Engineer: The target is chitosanase from Actinomycetes, possibly just one domain of it: MSQGKKDGVGALGQFIYFDALVMHGPGSDHASFGGIRATARKHASPPSEGGDETEWLNAVLDARVKVVREEAAHDDTSRVDTEQRTFLKARNLDLRTPLVWRTYGDRYEIS

The starting binder is a nanobody, numbered sequentially rather than by an antibody scheme: EVQLVESGGGLVQAGGFLRLSCELRGSPVSKYIMAWFRQAPGKEREFVAGMRKLTFYAEFVKGRFTISRDNAKSTVYLQMSSLKPEDTAIYFCARLRSLLYTNLEDGVDYWGRGTQVTVSS

The predicted pose of the binder on its target:
Amino acid sequence: MSQGKKDGVGALGQFIYFDALVMHGPGSDHASFGGIRATARKHASPPSEGGDETEWLNAVLDARVKVVREEAAHDDTSRVDTEQRTFLKARNLDLRTPLVWRTYGDRYEIS
Amino acid sequence: EVQLVESGGGLVQAGGFLRLSCELRGSPVSKYIMAWFRQAPGKEREFVAGMRKLTFYAEFVKGRFTISRDNAKSTVYLQMSSLKPEDTAIYFCARLRSLLYTNLEDGVDYWGRGTQVTVSS
Repeated sequence: MSQGKKDGVGALGQFIYFDALVMHGPGSDHASFGGIRATARKHASPPSEGGDETEWLNAVLDARVKVVREEAAHDDTSRVDTEQRTFLKARNLDLRTPLVWRTYGDRYEIS
Repeated sequence: EVQLVESGGGLVQAGGFLRLSCELRGSPVSKYIMAWFRQAPGKEREFVAGMRKLTFYAEFVKGRFTISRDNAKSTVYLQMSSLKPEDTAIYFCARLRSLLYTNLEDGVDYWGRGTQVTVSS
């Protein structure tokens, strides 16, 4: 079971997790997805633990932005952050508009 | 200037294998999501495989292709095996900023020129 399903996030959350996993890798060090998730848990709880999904995903994005900035002196985080936060602000947690992520080796279903 | 140079394409019989290479110049290969796309005659270009810290593949690959990289050579590879005539296409290397796009190609900031793979029956 993917971490996204374990945390109880919908399709957008699972997609956010997948993008972060591809970019930062699985693992528990500060700059890996596990570290990002651990940092987010200082500020919010995932839905599986009773937290609000939107608040949780914003905390994950905040933590990810910090890691990206630490890895580069001047980093363009605005495109990724803006796009993901736009869907989150519209509360499009299940990707009901036609945004379809289609293919990868470990297929993540976006529905 | 960022450039992507593919090589390794050619003619191969069904069941055969090829290794495609993509050299990324002007940018570290390790910082970006690198991907392979392909375009068969008369079809839309489609995603094949991608990676940065995690690898991911199109469903049709079904374990037949492996993406990898060599950071020291600034090169990304696509190892293709069990090739089928349906795999005949121009294969393009691409650099992506992120995966969160309605059309994945909208996330591509640099494309290679492509390398032809032809699989005969």

How does it sit?

Analyst: All structures and binding effects here are computed, not measured. Binder Ile33 in CDR1 and Arg52, Lys53, Leu54 and Phe56 in CDR2 gather around target Val22 and its helical neighbours. In CDR3, Leu99 and Leu100 pack against the same stretch, while Arg97 and Tyr101 meet target Arg79. This design is our first template, the best so far, against which a variant is judged.

Engineer: Summarise what the binder replacements Arg52Ser/Tyr57Thr/Leu104Ile do to binding.

Analyst: Predicted binding is reduced, with no reliable pose. Arg52 packs on target Val22 and Met23 and hydrogen-bonds to the Met23 backbone, whereas the other two contribute little contact. Serine's short reach is the likeliest cause, though it isn't isolated.

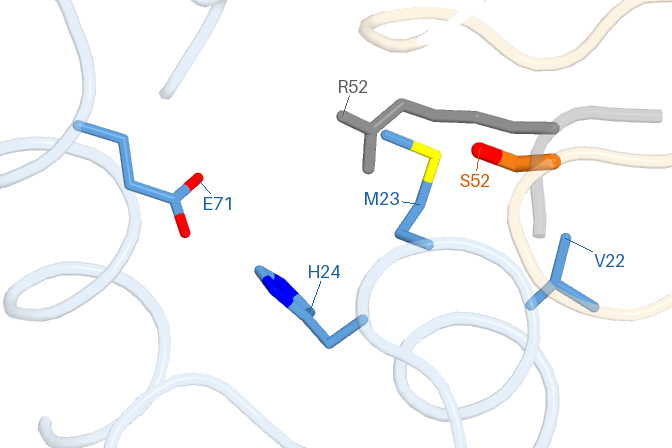
Arg52Ser near target Val22, Met23, His24 and Glu71, with the old side chain gray, the new one orange and target residues blue. In every panel, a dashed line is a polar contact in that particular model; only those that persist from model to model count as bonds in the text.

Engineer: Is Leu54Ala a downgrade from the template?

Analyst: No, a predicted upgrade, and it becomes the template. Leucine packs on target Leu21 and Val22; with alanine, the pose shifts and a backbone-to-backbone hydrogen bond forms with Val22. The smaller side chain probably lets CDR2 settle closer.

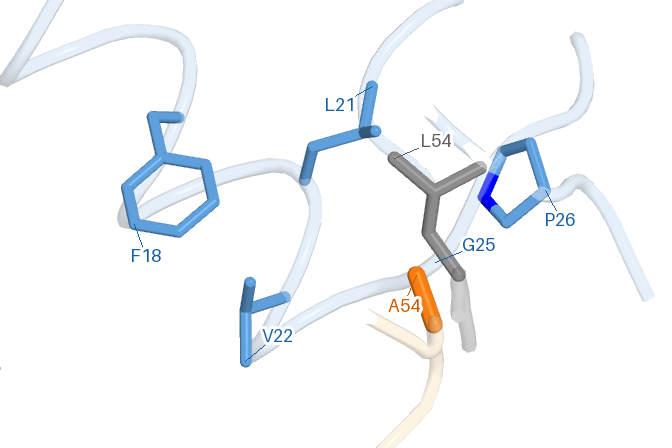
Leu54Ala beside target Leu21, Val22, Gly25 and Pro26.

Engineer: Tighter or looser after Arg52Met/Ala54Leu/Leu100Asp?

Analyst: Much looser in the model, with no dependable pose. Methionine lacks Arg52's hydrogen-bonding group, leucine undoes the last gain, and aspartate puts a charge where Leu100 meets target Phe15, Glu83 and Phe87. Any of these could hurt.

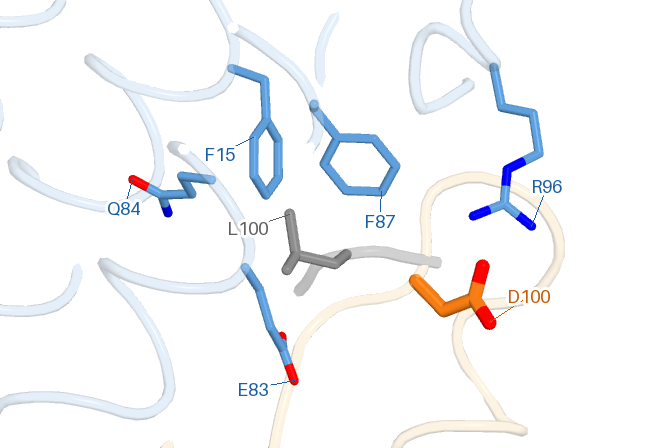
Leu100Asp overlaid on the template's pose, near target Phe15, Glu83 and Phe87.

Engineer: Is it correct that Phe56Trp outperforms the template?

Analyst: No, it is predicted to underperform. Tryptophan keeps phenylalanine's packing on target Phe18 and Val22 and adds Tyr108, while binder Leu104 reaches target Tyr104. The pose shifts, but these added contacts don't explain the loss.

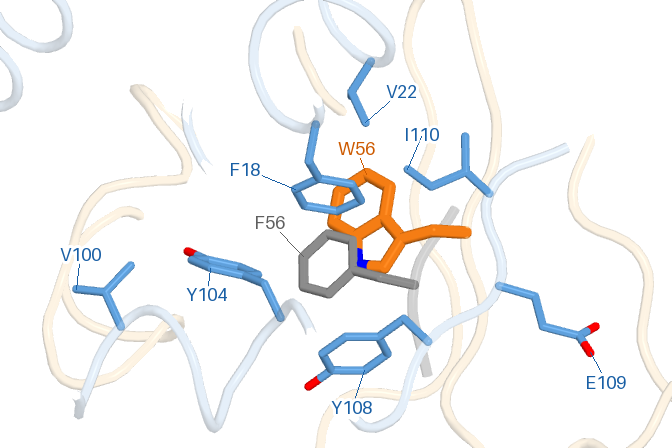
Phe56Trp among target Phe18, Val22, Tyr104 and Tyr108.

Engineer: Would you expect Ile33Thr to destabilise the complex?

Analyst: Yes, the expected loss is large, and no convincing pose emerges. Ile33 rests on target Val22 and Met23. Threonine is also branched, but smaller and polar, so it probably covers that greasy patch poorly.

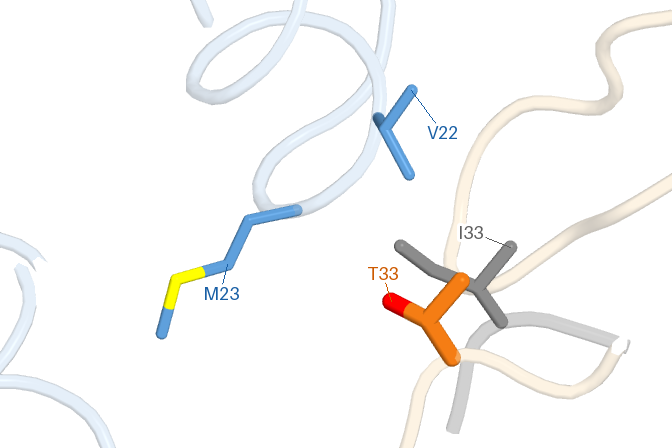
Ile33Thr next to target Val22 and Met23.

Engineer: True or false: Ile33Leu/Ala54Pro changes binding very little.

Analyst: False; predicted binding deteriorates sharply and the pose is uncertain. Leucine reshapes the contact with target Val22 and Met23, while proline removes a backbone NH and stiffens the loop where Ala54 bonds to Val22. Their effects can't be separated.

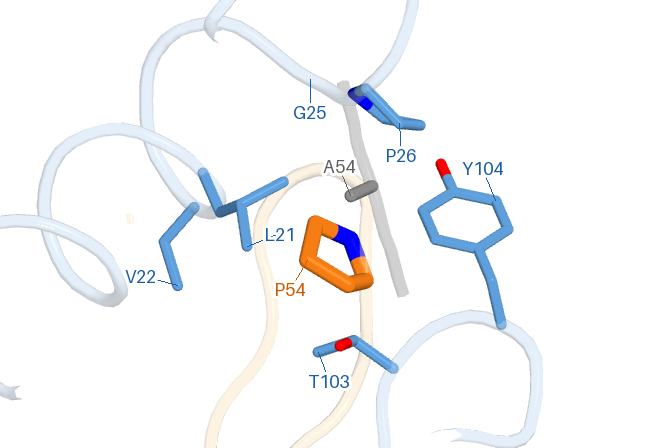
Ala54Pro near target Leu21, Val22, Gly25 and Pro26.

Engineer: Sum up the effect of Arg52Lys/Phe56Tyr/Leu104Val.

Analyst: Computed binding is reduced. The pose shifts, Tyr56 adds target Tyr108 and Val104 gains target Tyr104. Lys52 still packs on target Val22 and Met23 but lacks arginine's hydrogen bond to the Met23 backbone, which may contribute.

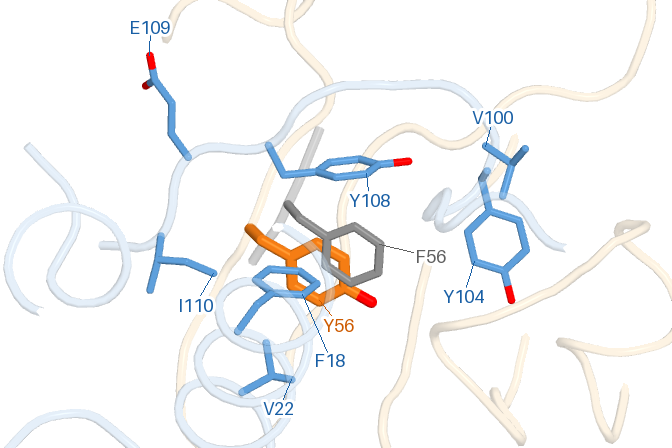
Phe56Tyr among target Phe18, Val22, Tyr104 and Tyr108.

Engineer: Should Thr55Ser/Ala58Gly count as a downgrade?

Analyst: No, it is a modelled upgrade, and both replacements enter the template. Neither CDR2 position touches the target consistently, before or after, so their contacts offer no explanation. An effect on loop shape is possible.

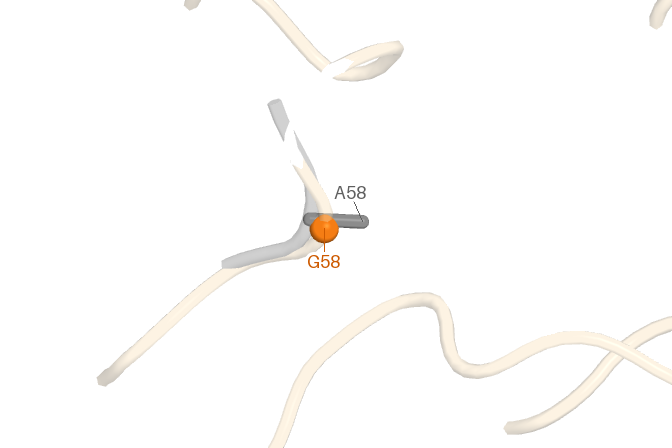
Ala58Gly, with the old binder overlaid on the new pose and no target residue close enough to draw.

Engineer: Does Met51Trp/Arg97Tyr/Leu100Tyr bind tighter or looser?

Analyst: Far looser by prediction, without a credible pose. In this template, Met51 only grazes target Val22, Arg97 salt-bridges to target Asp106 and hydrogen-bonds to its neighbours, and Leu100 sits among target Phe15, Phe87, Leu95 and Trp101. Three bulky aromatics may be more than the interface accommodates.

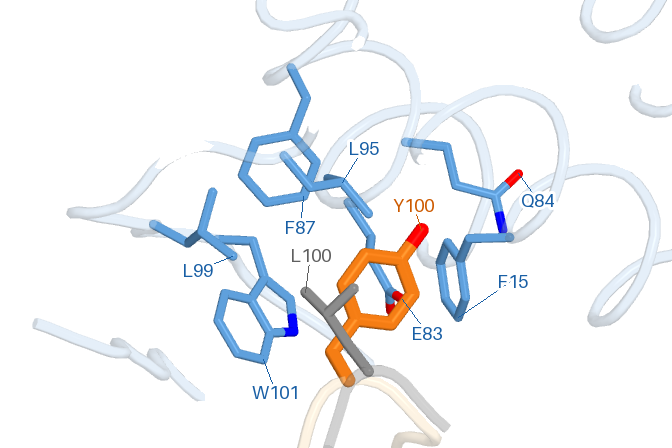
Leu100Tyr overlaid on the template's pose, near target Phe15, Phe87, Leu95 and Trp101.

Engineer: Is it fair to say Lys31Arg outperforms the template?

Analyst: No, predicted performance is on par, so lysine stays. Both side chains only brush target Met23 and Tyr104, with a faint contact moving from Asp76 to His74. This looks like the rim of the interface.

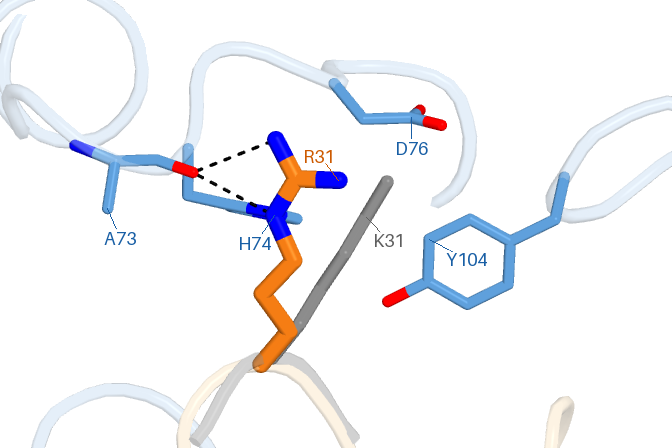
Lys31Arg near target His74, Asp76 and Tyr104.

Engineer: Would Arg52Lys/Phe56Val destabilise the complex?

Analyst: Yes, the model suggests severely, and finds no trustworthy pose. Lysine again replaces the arginine that bonds to target Met23, and valine removes the ring covering target Phe18 and Val22. The earlier Lys52 variant keeps both an aromatic at 56 and a pose, hinting that bulk there helps.

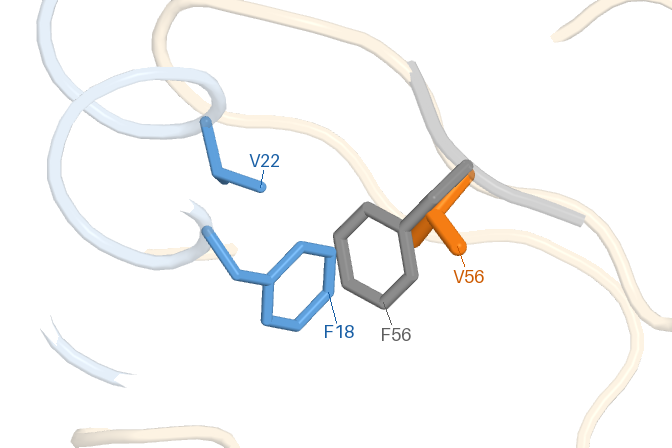
Phe56Val overlaid on the template's pose, beside target Phe18 and Val22.

Engineer: True or false: Arg97Pro makes little difference.

Analyst: False; modelled binding deteriorates. Arginine's backbone bond to target Arg79 and its contacts from Thr103 to Tyr108 vanish, and proline merely skims Met23. The pose shifts, and despite new contacts elsewhere, binder Leu100 leaves target Phe15, Phe87 and Leu95. Proline probably distorts CDR3.

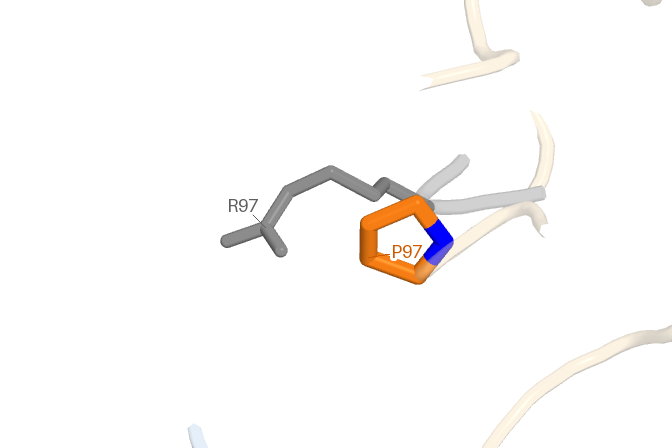
Arg97Pro, with the old binder overlaid on the new pose and no target residue close enough to draw.

Engineer: How would you summarise Lys31Arg/Arg97Ile/Tyr101Phe?

Analyst: Greatly enhanced predicted binding, and all three enter the template. Ile97 keeps the backbone bond to target Arg79 and trades arginine's other polar contacts for packing on Thr103, Tyr104 and Tyr108. Phe101 adds target Tyr108 to tyrosine's contacts with Trp101 and Ile110. Arg31 now salt-bridges to target Asp75, Arg52 to Glu71, and binder Leu99 gains target Asp19. Since Lys31Arg alone is neutral, nonpolar CDR3 packing is a plausible driver, though neither replacement there is isolated.

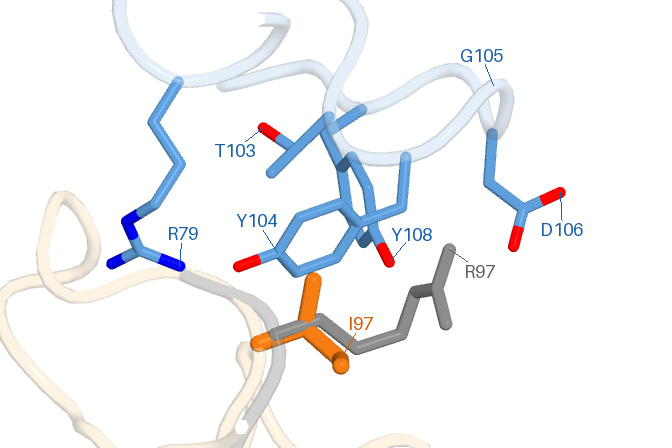
Arg97Ile among target Arg79, Thr103, Tyr104, Asp106 and Tyr108.

Engineer: Is Ile33Thr/Leu100Pro/Phe101Leu a downgrade?

Analyst: Yes, a large predicted one. Thr33, already damaging alone, hardly reaches target Val22. In a shifted pose, Pro100 trades leucine's hydrophobic pocket for a backbone bond to target Tyr104, and Leu101 moves over to target Phe15, Glu83 and Phe87. Arg52 also loses its hydrogen bond and salt bridge.

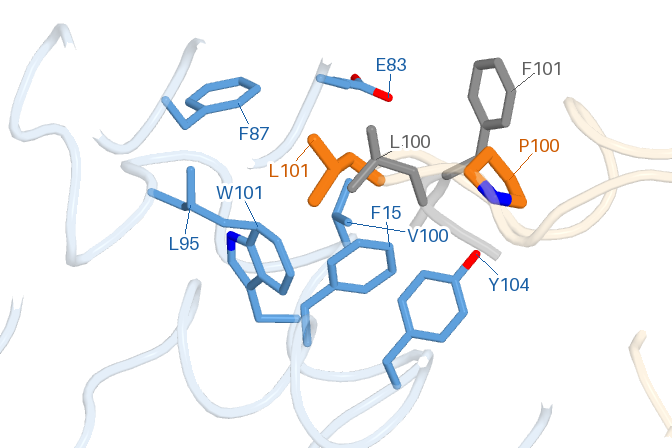
Phe101Leu and Leu100Pro, with the old binder overlaid on the new pose, near target Phe15, Phe87, Trp101 and Tyr104.

Engineer: Tighter or looser with Arg31Gly/Leu100Val?

Analyst: The prediction is much looser. Gly31 loses the bridge to target Asp75, and Val100 makes no lasting contact. The pose shifts, costing Arg52, Ile97 and Phe101 contacts too. Valine may be too short for leucine's pocket, though glycine could also loosen CDR1.

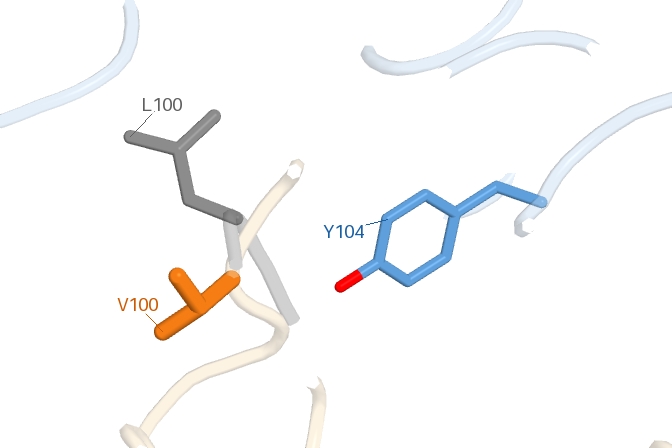
Leu100Val, with the old binder overlaid on the new pose, near target Tyr104.

Engineer: Would it be correct to say Ser98Asn/Leu100Ile beats the template?

Analyst: No, it is computed to be on par, and the template stands. Ile100 keeps leucine's pocket contacts and adds target Leu99. Where serine makes only glancing contact, Asn98 hydrogen-bonds to target Trp101 and Thr103 and packs on Tyr108. Binder Ile97 and Phe101 lose Tyr108, however, perhaps cancelling the gain.

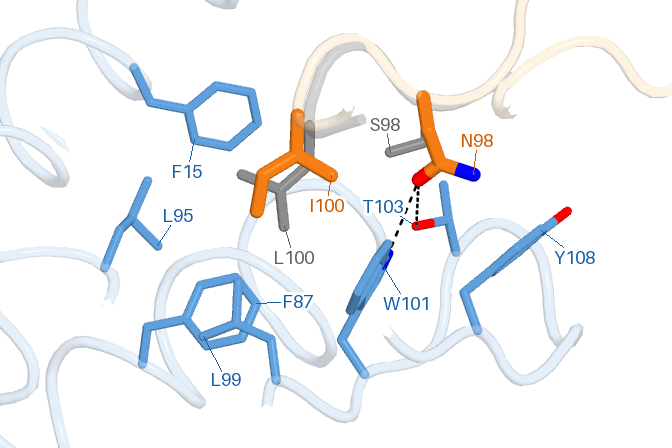
Leu100Ile and Ser98Asn among target Phe15, Phe87, Trp101, Thr103 and Tyr108.

Engineer: On this template, would you expect Phe56Trp to destabilise the complex?

Analyst: No, predicted stability stays about the same, and phenylalanine is kept. Either ring packs on target Phe18 and Val22, and binder Leu100 picks up target Leu99. Tryptophan's earlier penalty comes with a pose shift, so its cost seems to depend on the surrounding design.

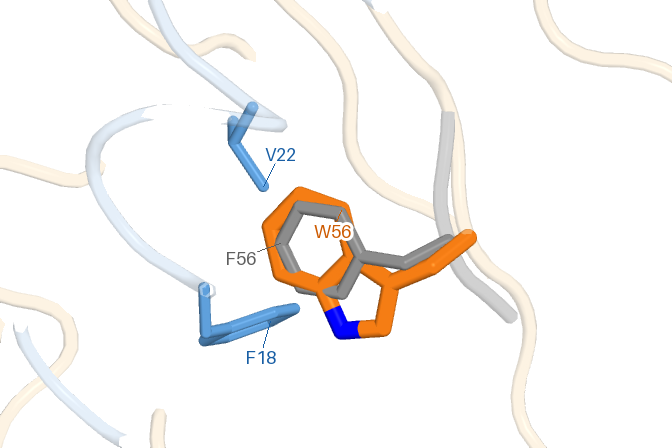
Phe56Trp against target Phe18 and Val22.

Engineer: True or false: Arg52Gly/Lys53Trp/Phe56Leu leaves binding much as it is.

Analyst: False; expected binding falls steeply. Gly52 loses arginine's packing, its bond to target Met23 and its bridge to Glu71. Trp53 keeps lysine's backbone bond to target Val22 but swaps Met23 for Gly25, and Leu56 still covers Phe18 and Val22. Losing Arg52 is the main suspect.

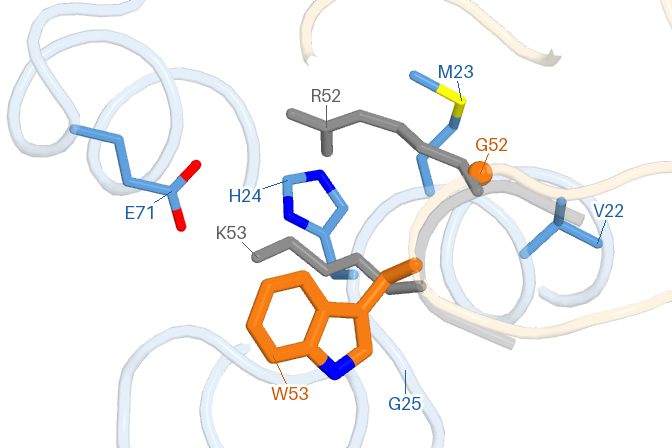
Lys53Trp and Arg52Gly near target Val22, Met23, His24, Gly25 and Glu71.

Engineer: Summarise the consequence of Arg31Val.

Analyst: Predicted binding is essentially unaltered, so arginine stays. Valine gives up the salt bridge to target Asp75 and packs on His74, while binder Leu100 adds target Leu99. That bridge appears replaceable.

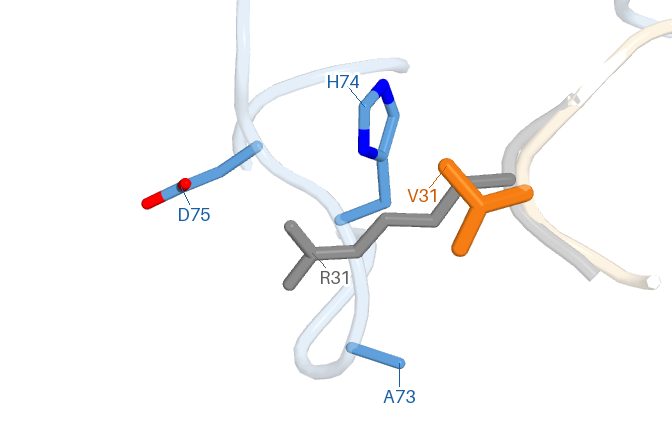
Arg31Val beside target Ala73, His74 and Asp75.

Engineer: Which design is best overall?

Analyst: The one carrying Lys31Arg/Leu54Ala/Thr55Ser/Ala58Gly/Arg97Ile/Tyr101Phe, predicted to bind far better than the start, with a confidently modelled interface: EVQLVESGGGLVQAGGFLRLSCELRGSPVSRYIMAWFRQAPGKEREFVAGMRKASFYGEFVKGRFTISRDNAKSTVYLQMSSLKPEDTAIYFCARLISLLFTNLEDGVDYWGRGTQVTVSS

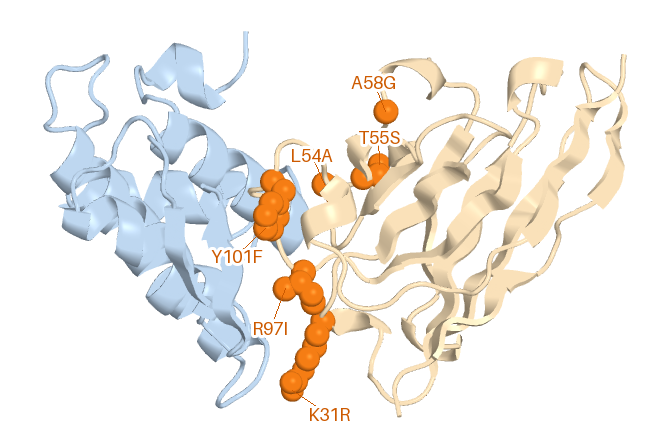
The final complex, with the target pale blue, the binder pale orange and side chains that differ from the start as orange spheres.

Engineer: What does this target want from a binder?

Analyst: The predictions favour a close grip around target Val22 and Met23: hydrophobic Ile33, Arg52 for both packing and polar bonds, Lys53 bonding through its backbone, a small residue at 54 and an aromatic at 56. In CDR3 they favour nonpolar side chains, with binder Leu99 on the Phe15 to Val22 helix, leucine or isoleucine at 100 in the pocket by target Phe87, and Ile97 and Phe101 against the strands bearing target Trp101 and Tyr108. Binder position 31 accepts charged or nonpolar residues.

They argue against threonine at 33 and proline at 97. Replacing Arg52, or making position 100 short, charged or aromatic, also looks risky, though that evidence comes only from combined replacements. Extra contacts alone don't ensure better predicted binding, especially when the pose moves.